A tyrosine stands on the helical face of this target, offering both an aromatic ring to pack against and a hydroxyl for hydrogen bonding. Around it lie a leucine, an isoleucine, two glycines and several polar or charged side chains. The target is a DUF4180 domain-containing protein from the Terrabacteria group, and the binder is a helical miniprotein of 81 residues. All structures and binding outcomes here are computed predictions, not measurements.

Target sequence: MTTTLETIHDVPVLMCAAEGGRIARESDALDLIGDAGYQGAGWVVVPVERFDEAFFELRTRVAGDIVQKFVQYGVRLAVIGDISRHTEASSSLRDFVRECNRGRQTWFLTDLDELRDRLRG

Starting binder: MSEELKAVEEFVSVMEKTLKAYESGKLSTSDLKKIFDALQVFIKEFLERLEKRLSKKEFREARGRIYAANIKIDLALARAQ

Predicted structure:
């Protein structure tokens, strides 16, 4: 059992466990998106541990391909955990993360408390 | 049932039959990809029309049904690669 449906400030959220298979390609994203739709969740929350290094290297297009699927199907994505080693190594990733966090489609947040704060308002 | 909701049911049925034809070997992966690409164009136009003609609640439900069918084909293609 790798996902749990939770409600945060009346927002249904599909929570992924830190343990589990890699989320590396479009089919992994589509599996999560489909599960979220089935359970009525508008958000999928994924711990950073579920991603490979390639996700955080923008030239691989892994992040772009995954995020695009979430956008296509109207399901929002929150990536939870410390990604400072990646953003310190790449200004393009840092800029991408900053732009994502200014919107409401894809968030890169440090912890669940930050997620709860953002979903409040 | 409204004409729009009937059209949604018919469209979802076409998508489901397409996937079943692929799963049974009647369509190649290349065939499914071509059909899927055409479906994306149609879905965009269809959702725009539905949004104008349905209530917000009806539209969200119709879109959900269309997306549920579409993602199964999308996933079949993604897994074939």

The binder begins by docking its third helix. Its Y67, N70, I71 and D74 gather around that tyrosine, the target's Y73, while its L75, A78 and R79 lie along the stretch from target S27 to D31. Each step modifies the best design so far and is compared with it.

We begin with R60F, in the third helix, where the arginine has no steady contact with the target. The substitution is predicted to make the design bind about the same. The phenylalanine finds no partner either, presumably because the position is too far from the target, and R60 stays.

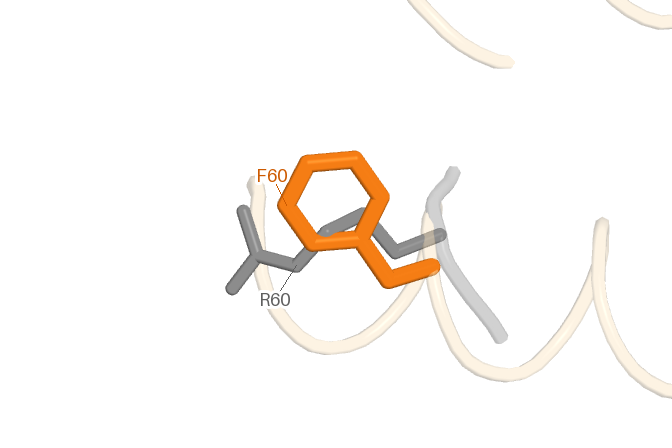
R60F, with no target residue near enough to draw; close-ups show the old side chain in gray, the new in orange and target residues in blue. Dashes in these pictures mark polar contacts in a single prediction; the discussion ignores those that don't recur across predictions.

Next is A78L, near the end of the same helix, where alanine rests against target S27. The predicted effect on affinity is beneficial. Leucine keeps that contact and also reaches target E26 and L30, so the longer nonpolar side chain probably covers surface that a methyl group leaves open. A78L is carried forward.

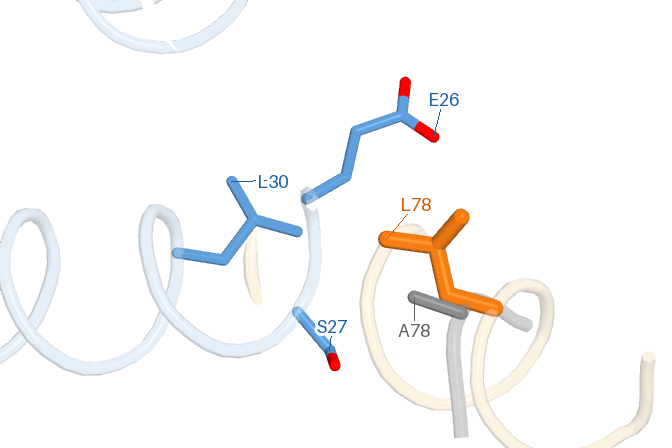
A78L with target E26, S27 and L30.

D74L replaces an aspartate that lies against target L30, forms a salt bridge with K69 and hydrogen bonds to Y73. From what the model says, it likely diminishes binding greatly. Leucine retains only the L30 contact. Binder A68 now meets target G34, G37 and Y38, but binder N70 loses its hydrogen bond to Y73 and L78 leaves target E26. The added packing apparently cannot replace the polar bonds, and D74 stays.

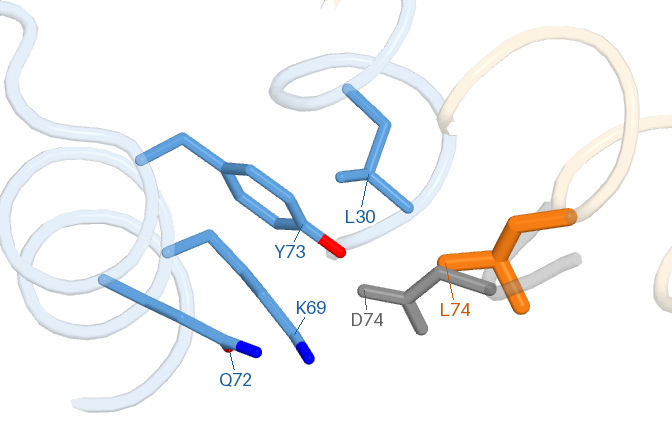
D74L with target L30, K69, Q72 and Y73.

R60F returns, now alongside L78, with the arginine still out of contact. Again the design is predicted to bind essentially no differently. The ring still reaches nothing on the target and is not kept.

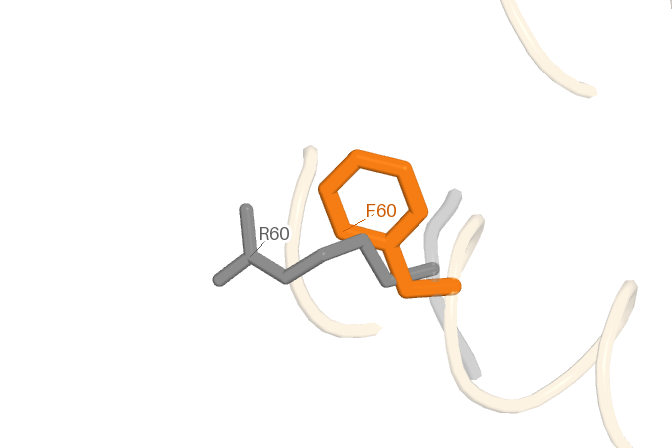
R60F, with no target residue within drawing range.

D74N turns the carboxylate that engages target K69 and Y73, beside L30, into an amide. The expected effect on affinity is strongly detrimental. The model cannot place this binder with confidence, so there are no contacts to read. Since asparagine is nearly the same size and can still hydrogen bond, the missing negative charge is the likely cause. The aspartate remains.

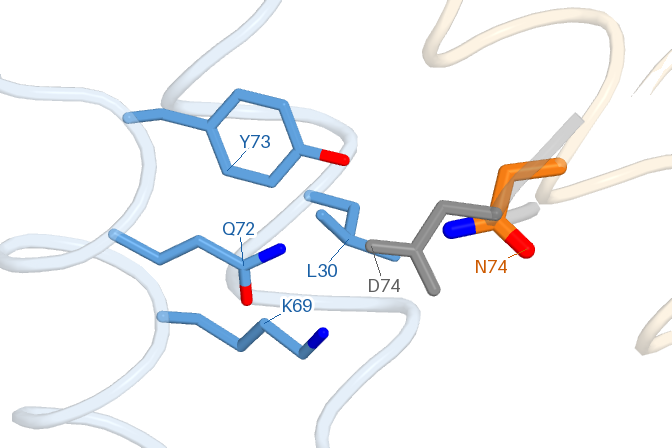
D74N with target L30, K69, Q72 and Y73.

I71V removes one carbon from a side chain nestled against target I33 and Y73. The model suggests that this weakens binding sharply. Valine still touches Y73 and meets target L30 and G34, but no longer reaches I33. The contacts alone hardly explain so large a loss, though isoleucine may fill the space more snugly. I71 is retained.

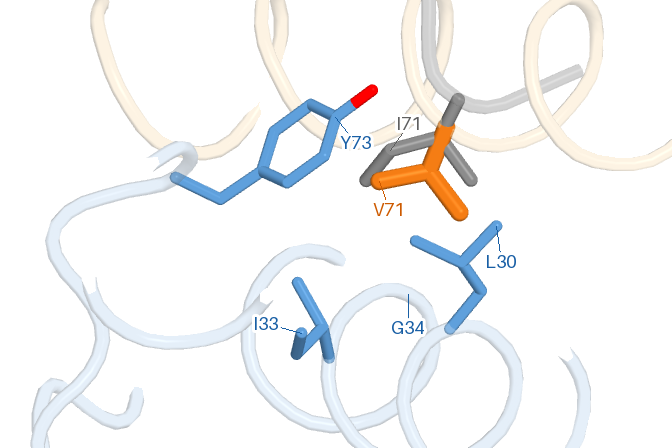
I71V with target L30, I33, G34 and Y73.

D74H puts an imidazole in place of the aspartate that meets target L30, K69 and Y73. It is predicted to make the design bind far worse, and no reliable docking emerges. Histidine is bulkier and mostly neutral, so it presumably cannot pair with the lysine as a carboxylate does. It is discarded.

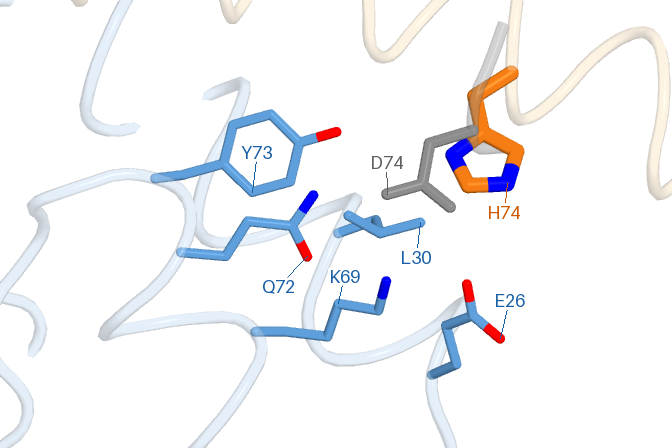
D74H with target E26, L30, K69, Q72 and Y73.

The next step combines A68E and I71F. The alanine has no steady target contact, while the isoleucine lies on target I33 and Y73. The computed effect on affinity is severely detrimental, and the binder's position becomes uncertain. The new charge, the larger ring or both could be responsible, and neither is kept.

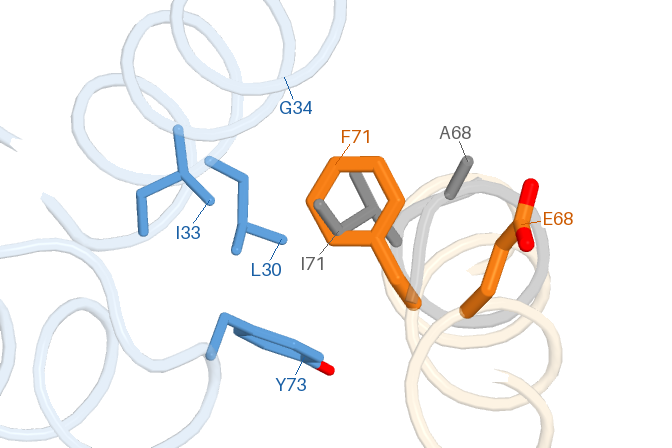
I71F and A68E with target L30, I33, G34 and Y73.

L75N and R79Y also come together. The leucine covers target S27 and L30, and the arginine forms a salt bridge with target D31. According to the model, the pair likely diminishes binding a great deal. N75 touches only L30, Y79 lies on S27 with no salt bridge, and binder I71 slips off target I33. Lost packing and lost charge pairing may both contribute, and the pair is dropped.

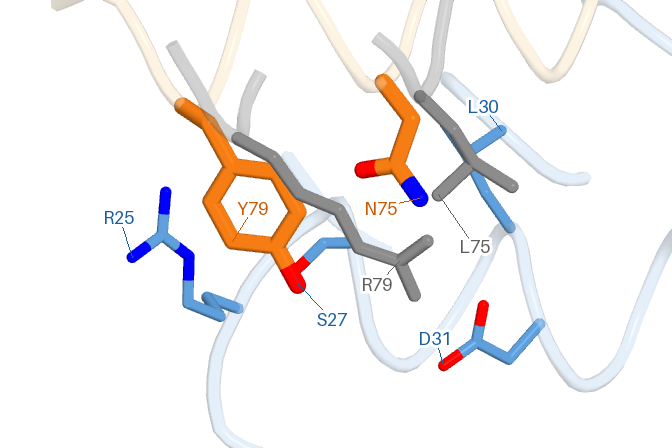
L75N and R79Y with target R25, S27, L30 and D31.

L75A shortens that same leucine, which lies over target S27 and L30, with no accompanying change. The design is predicted to bind worse. Alanine only grazes L30, suggesting that this position needs length to cover the target's surface. L75 stays.

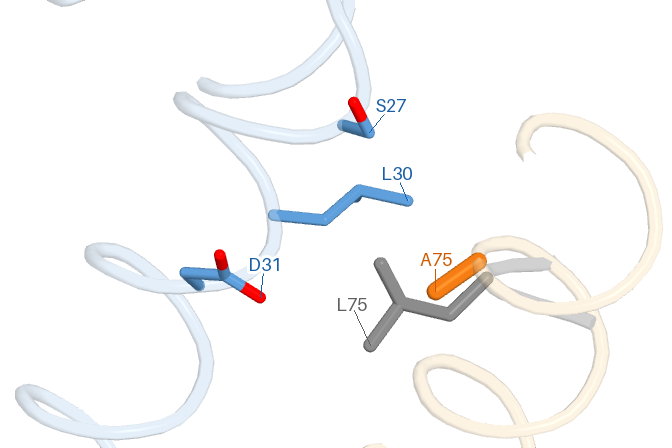
L75A with target S27, L30 and D31.

Now F36Y, in the second helix, is paired with L75K. The phenylalanine just brushes target Y73, and the leucine sits on target S27 and L30. The expected effect on affinity is beneficial. The hydroxyl of Y36 hydrogen bonds to target Q72, while K75 keeps the L30 contact and adds a salt bridge to target D31. Lysine's hydrocarbon stem and charged tip plausibly suit a place where a leucine adjoins an acid. We cannot divide the credit between the substitutions, and both are carried forward.

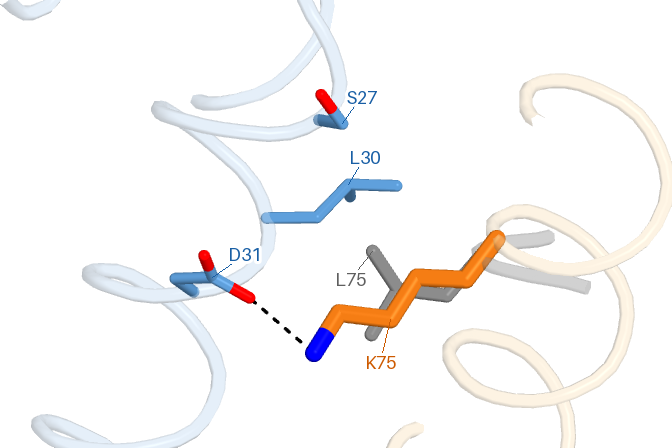
L75K with target S27, L30 and D31.

Y67M and D74Y replace a ring that leans on target Y73 and the aspartate that contacts target L30, K69 and Y73. From what the model says, binding likely falls steeply. No dependable arrangement of the complex is found. Losing the aspartate could be enough, given the earlier steps, so we learn little about methionine at 67. Both are set aside.

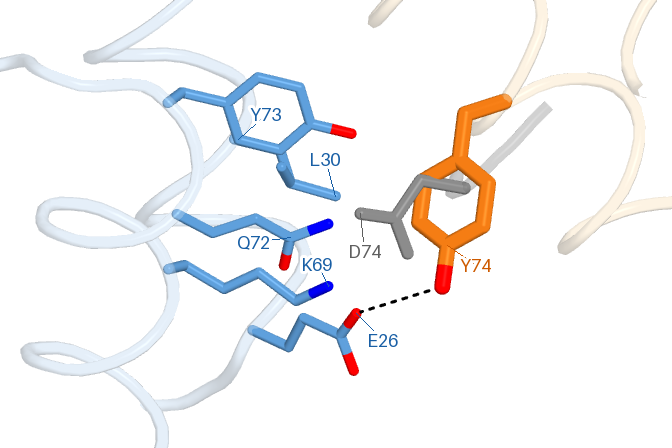
D74Y with target E26, L30, K69, Q72 and Y73.

K75N exchanges the lysine that lies on target L30 and pairs with D31. This is predicted to make the design bind much worse. Asparagine still touches L30 and hydrogen bonds to target S27, but the salt bridge is gone and binder L78 loses contact with S27. A short, neutral amide seems a poor replacement for a long, charged side chain here, so K75 remains.

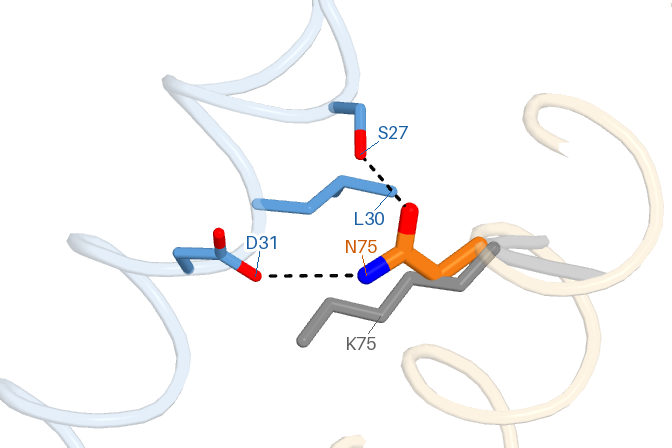
K75N with target S27, L30 and D31.

N70L is then tried with I71F. The asparagine hydrogen bonds to target Y73, and the isoleucine, in the best design so far, touches target L30 and Y73. The modelled effect on affinity is heavily detrimental. L70 merely skims target Q72 and Y73, while F71 spreads over L30, I33, G34 and Y73. Elsewhere, binder Y36 bonds to target K69, D74 packs against Y73, and L78 takes up the L30 contact that K75 loses. The missing hydrogen bond at 70 or the bulk at 71 could be to blame, and neither substitution is kept.

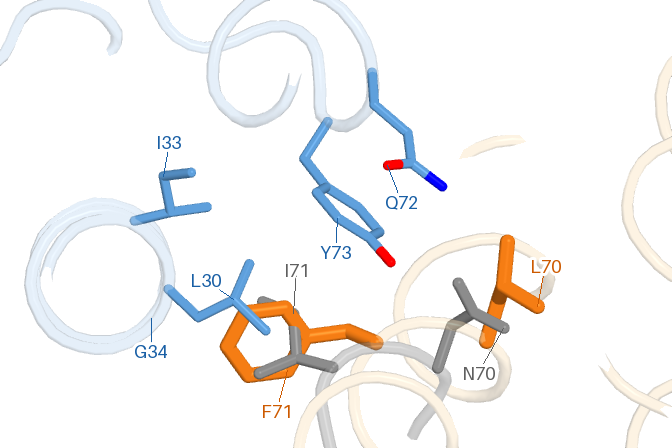
I71F and N70L with target L30, I33, G34, Q72 and Y73.

I71F alone replaces the isoleucine on target L30 and Y73 while leaving binder N70 intact. The model indicates that it likely diminishes binding greatly. The ring again adds target I33 and G34, and again binder L78 gains L30 as K75 loses it. So this substitution suffices for a large predicted loss, despite touching more of the target. Taken with valine, it suggests a space that favors isoleucine's particular size and shape. I71 stays.

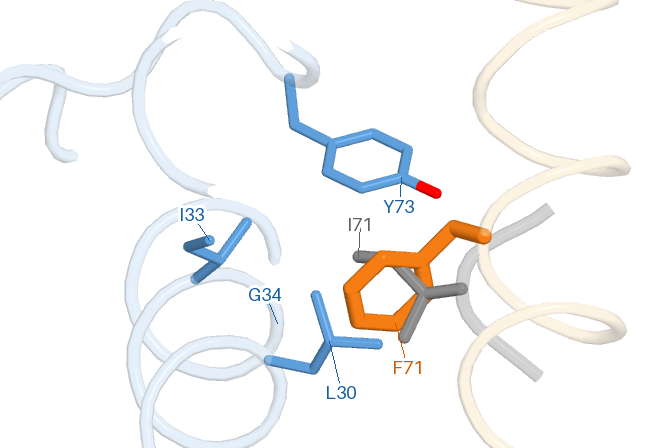
I71F with target L30, I33, G34 and Y73.

N70R and I71E replace the hydrogen bond partner of target Y73 and the isoleucine against target L30 and Y73. Together they are predicted to make the design bind far worse, with no trustworthy binding geometry. Burying glutamate on a nonpolar patch is probably costly, though arginine's share cannot be separated out. Neither goes forward.

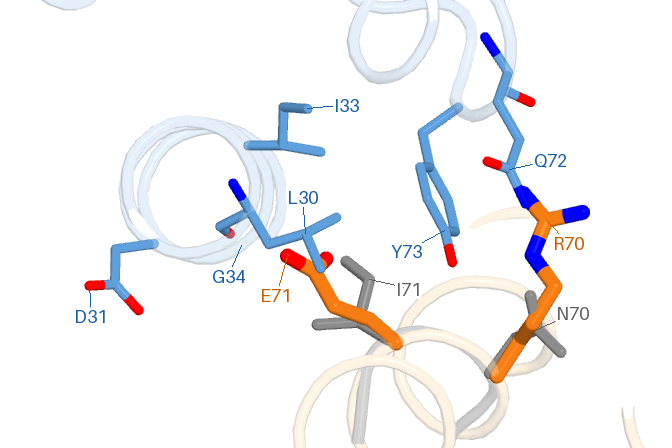
I71E and N70R, laid onto the earlier design's pose, with target L30, D31, I33, G34, Q72 and Y73.

G64Y places a ring at a glycine in the third helix that has no steady target contact. The predicted effect on affinity is beneficial. The tyrosine settles against target G37 and Y38. Because G37 has no side chain, it probably leaves room for the ring to lie close to the target's helix, and replacing the binder's glycine may also steady its own helix. G64Y is kept.

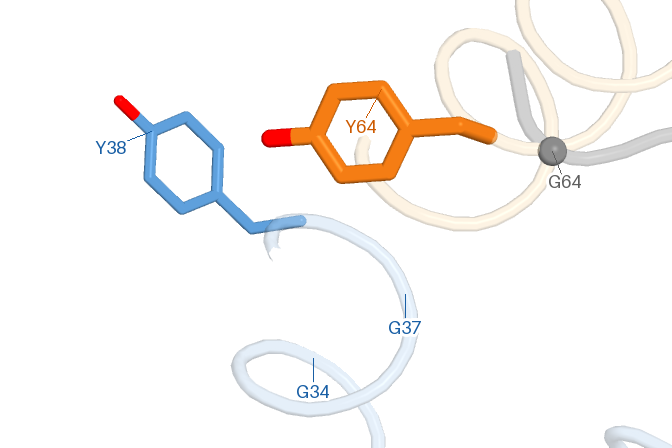
G64Y with target G34, G37 and Y38.

This design, carrying F36Y, G64Y, L75K and A78L, is the best overall. It is predicted to bind far better than the start, and its interface is modelled with confidence.

Final binder: MSEELKAVEEFVSVMEKTLKAYESGKLSTSDLKKIYDALQVFIKEFLERLEKRLSKKEFREARYRIYAANIKIDKALLRAQ

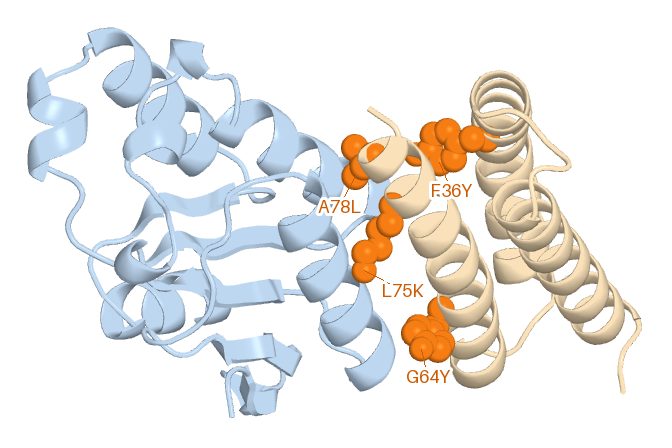
The final complex, with the target in pale blue, the binder in pale orange and side chains that differ from the start as orange spheres.

For this target, the predictions favor a core of aspartate at binder position 74, joining target K69 and Y73, and isoleucine at 71, fitted against target L30 and Y73. Binder Y67 and N70 complete the contacts around Y73, though neither is varied alone. Position 75 prefers a long side chain, with lysine able to cover target L30 and reach D31. At the ends of the interface, the predictions favor leucine at 78, against target E26, and tyrosine at 64, over target G37 and Y38. Binder Y36 and Q40 hydrogen bond to target Q72, but their separate contributions are untested.

They argue against removing the negative charge at 74, shrinking or enlarging the side chain at 71, and placing alanine or asparagine at 75. An aromatic ring at 60, out of the target's reach, is expected to add nothing.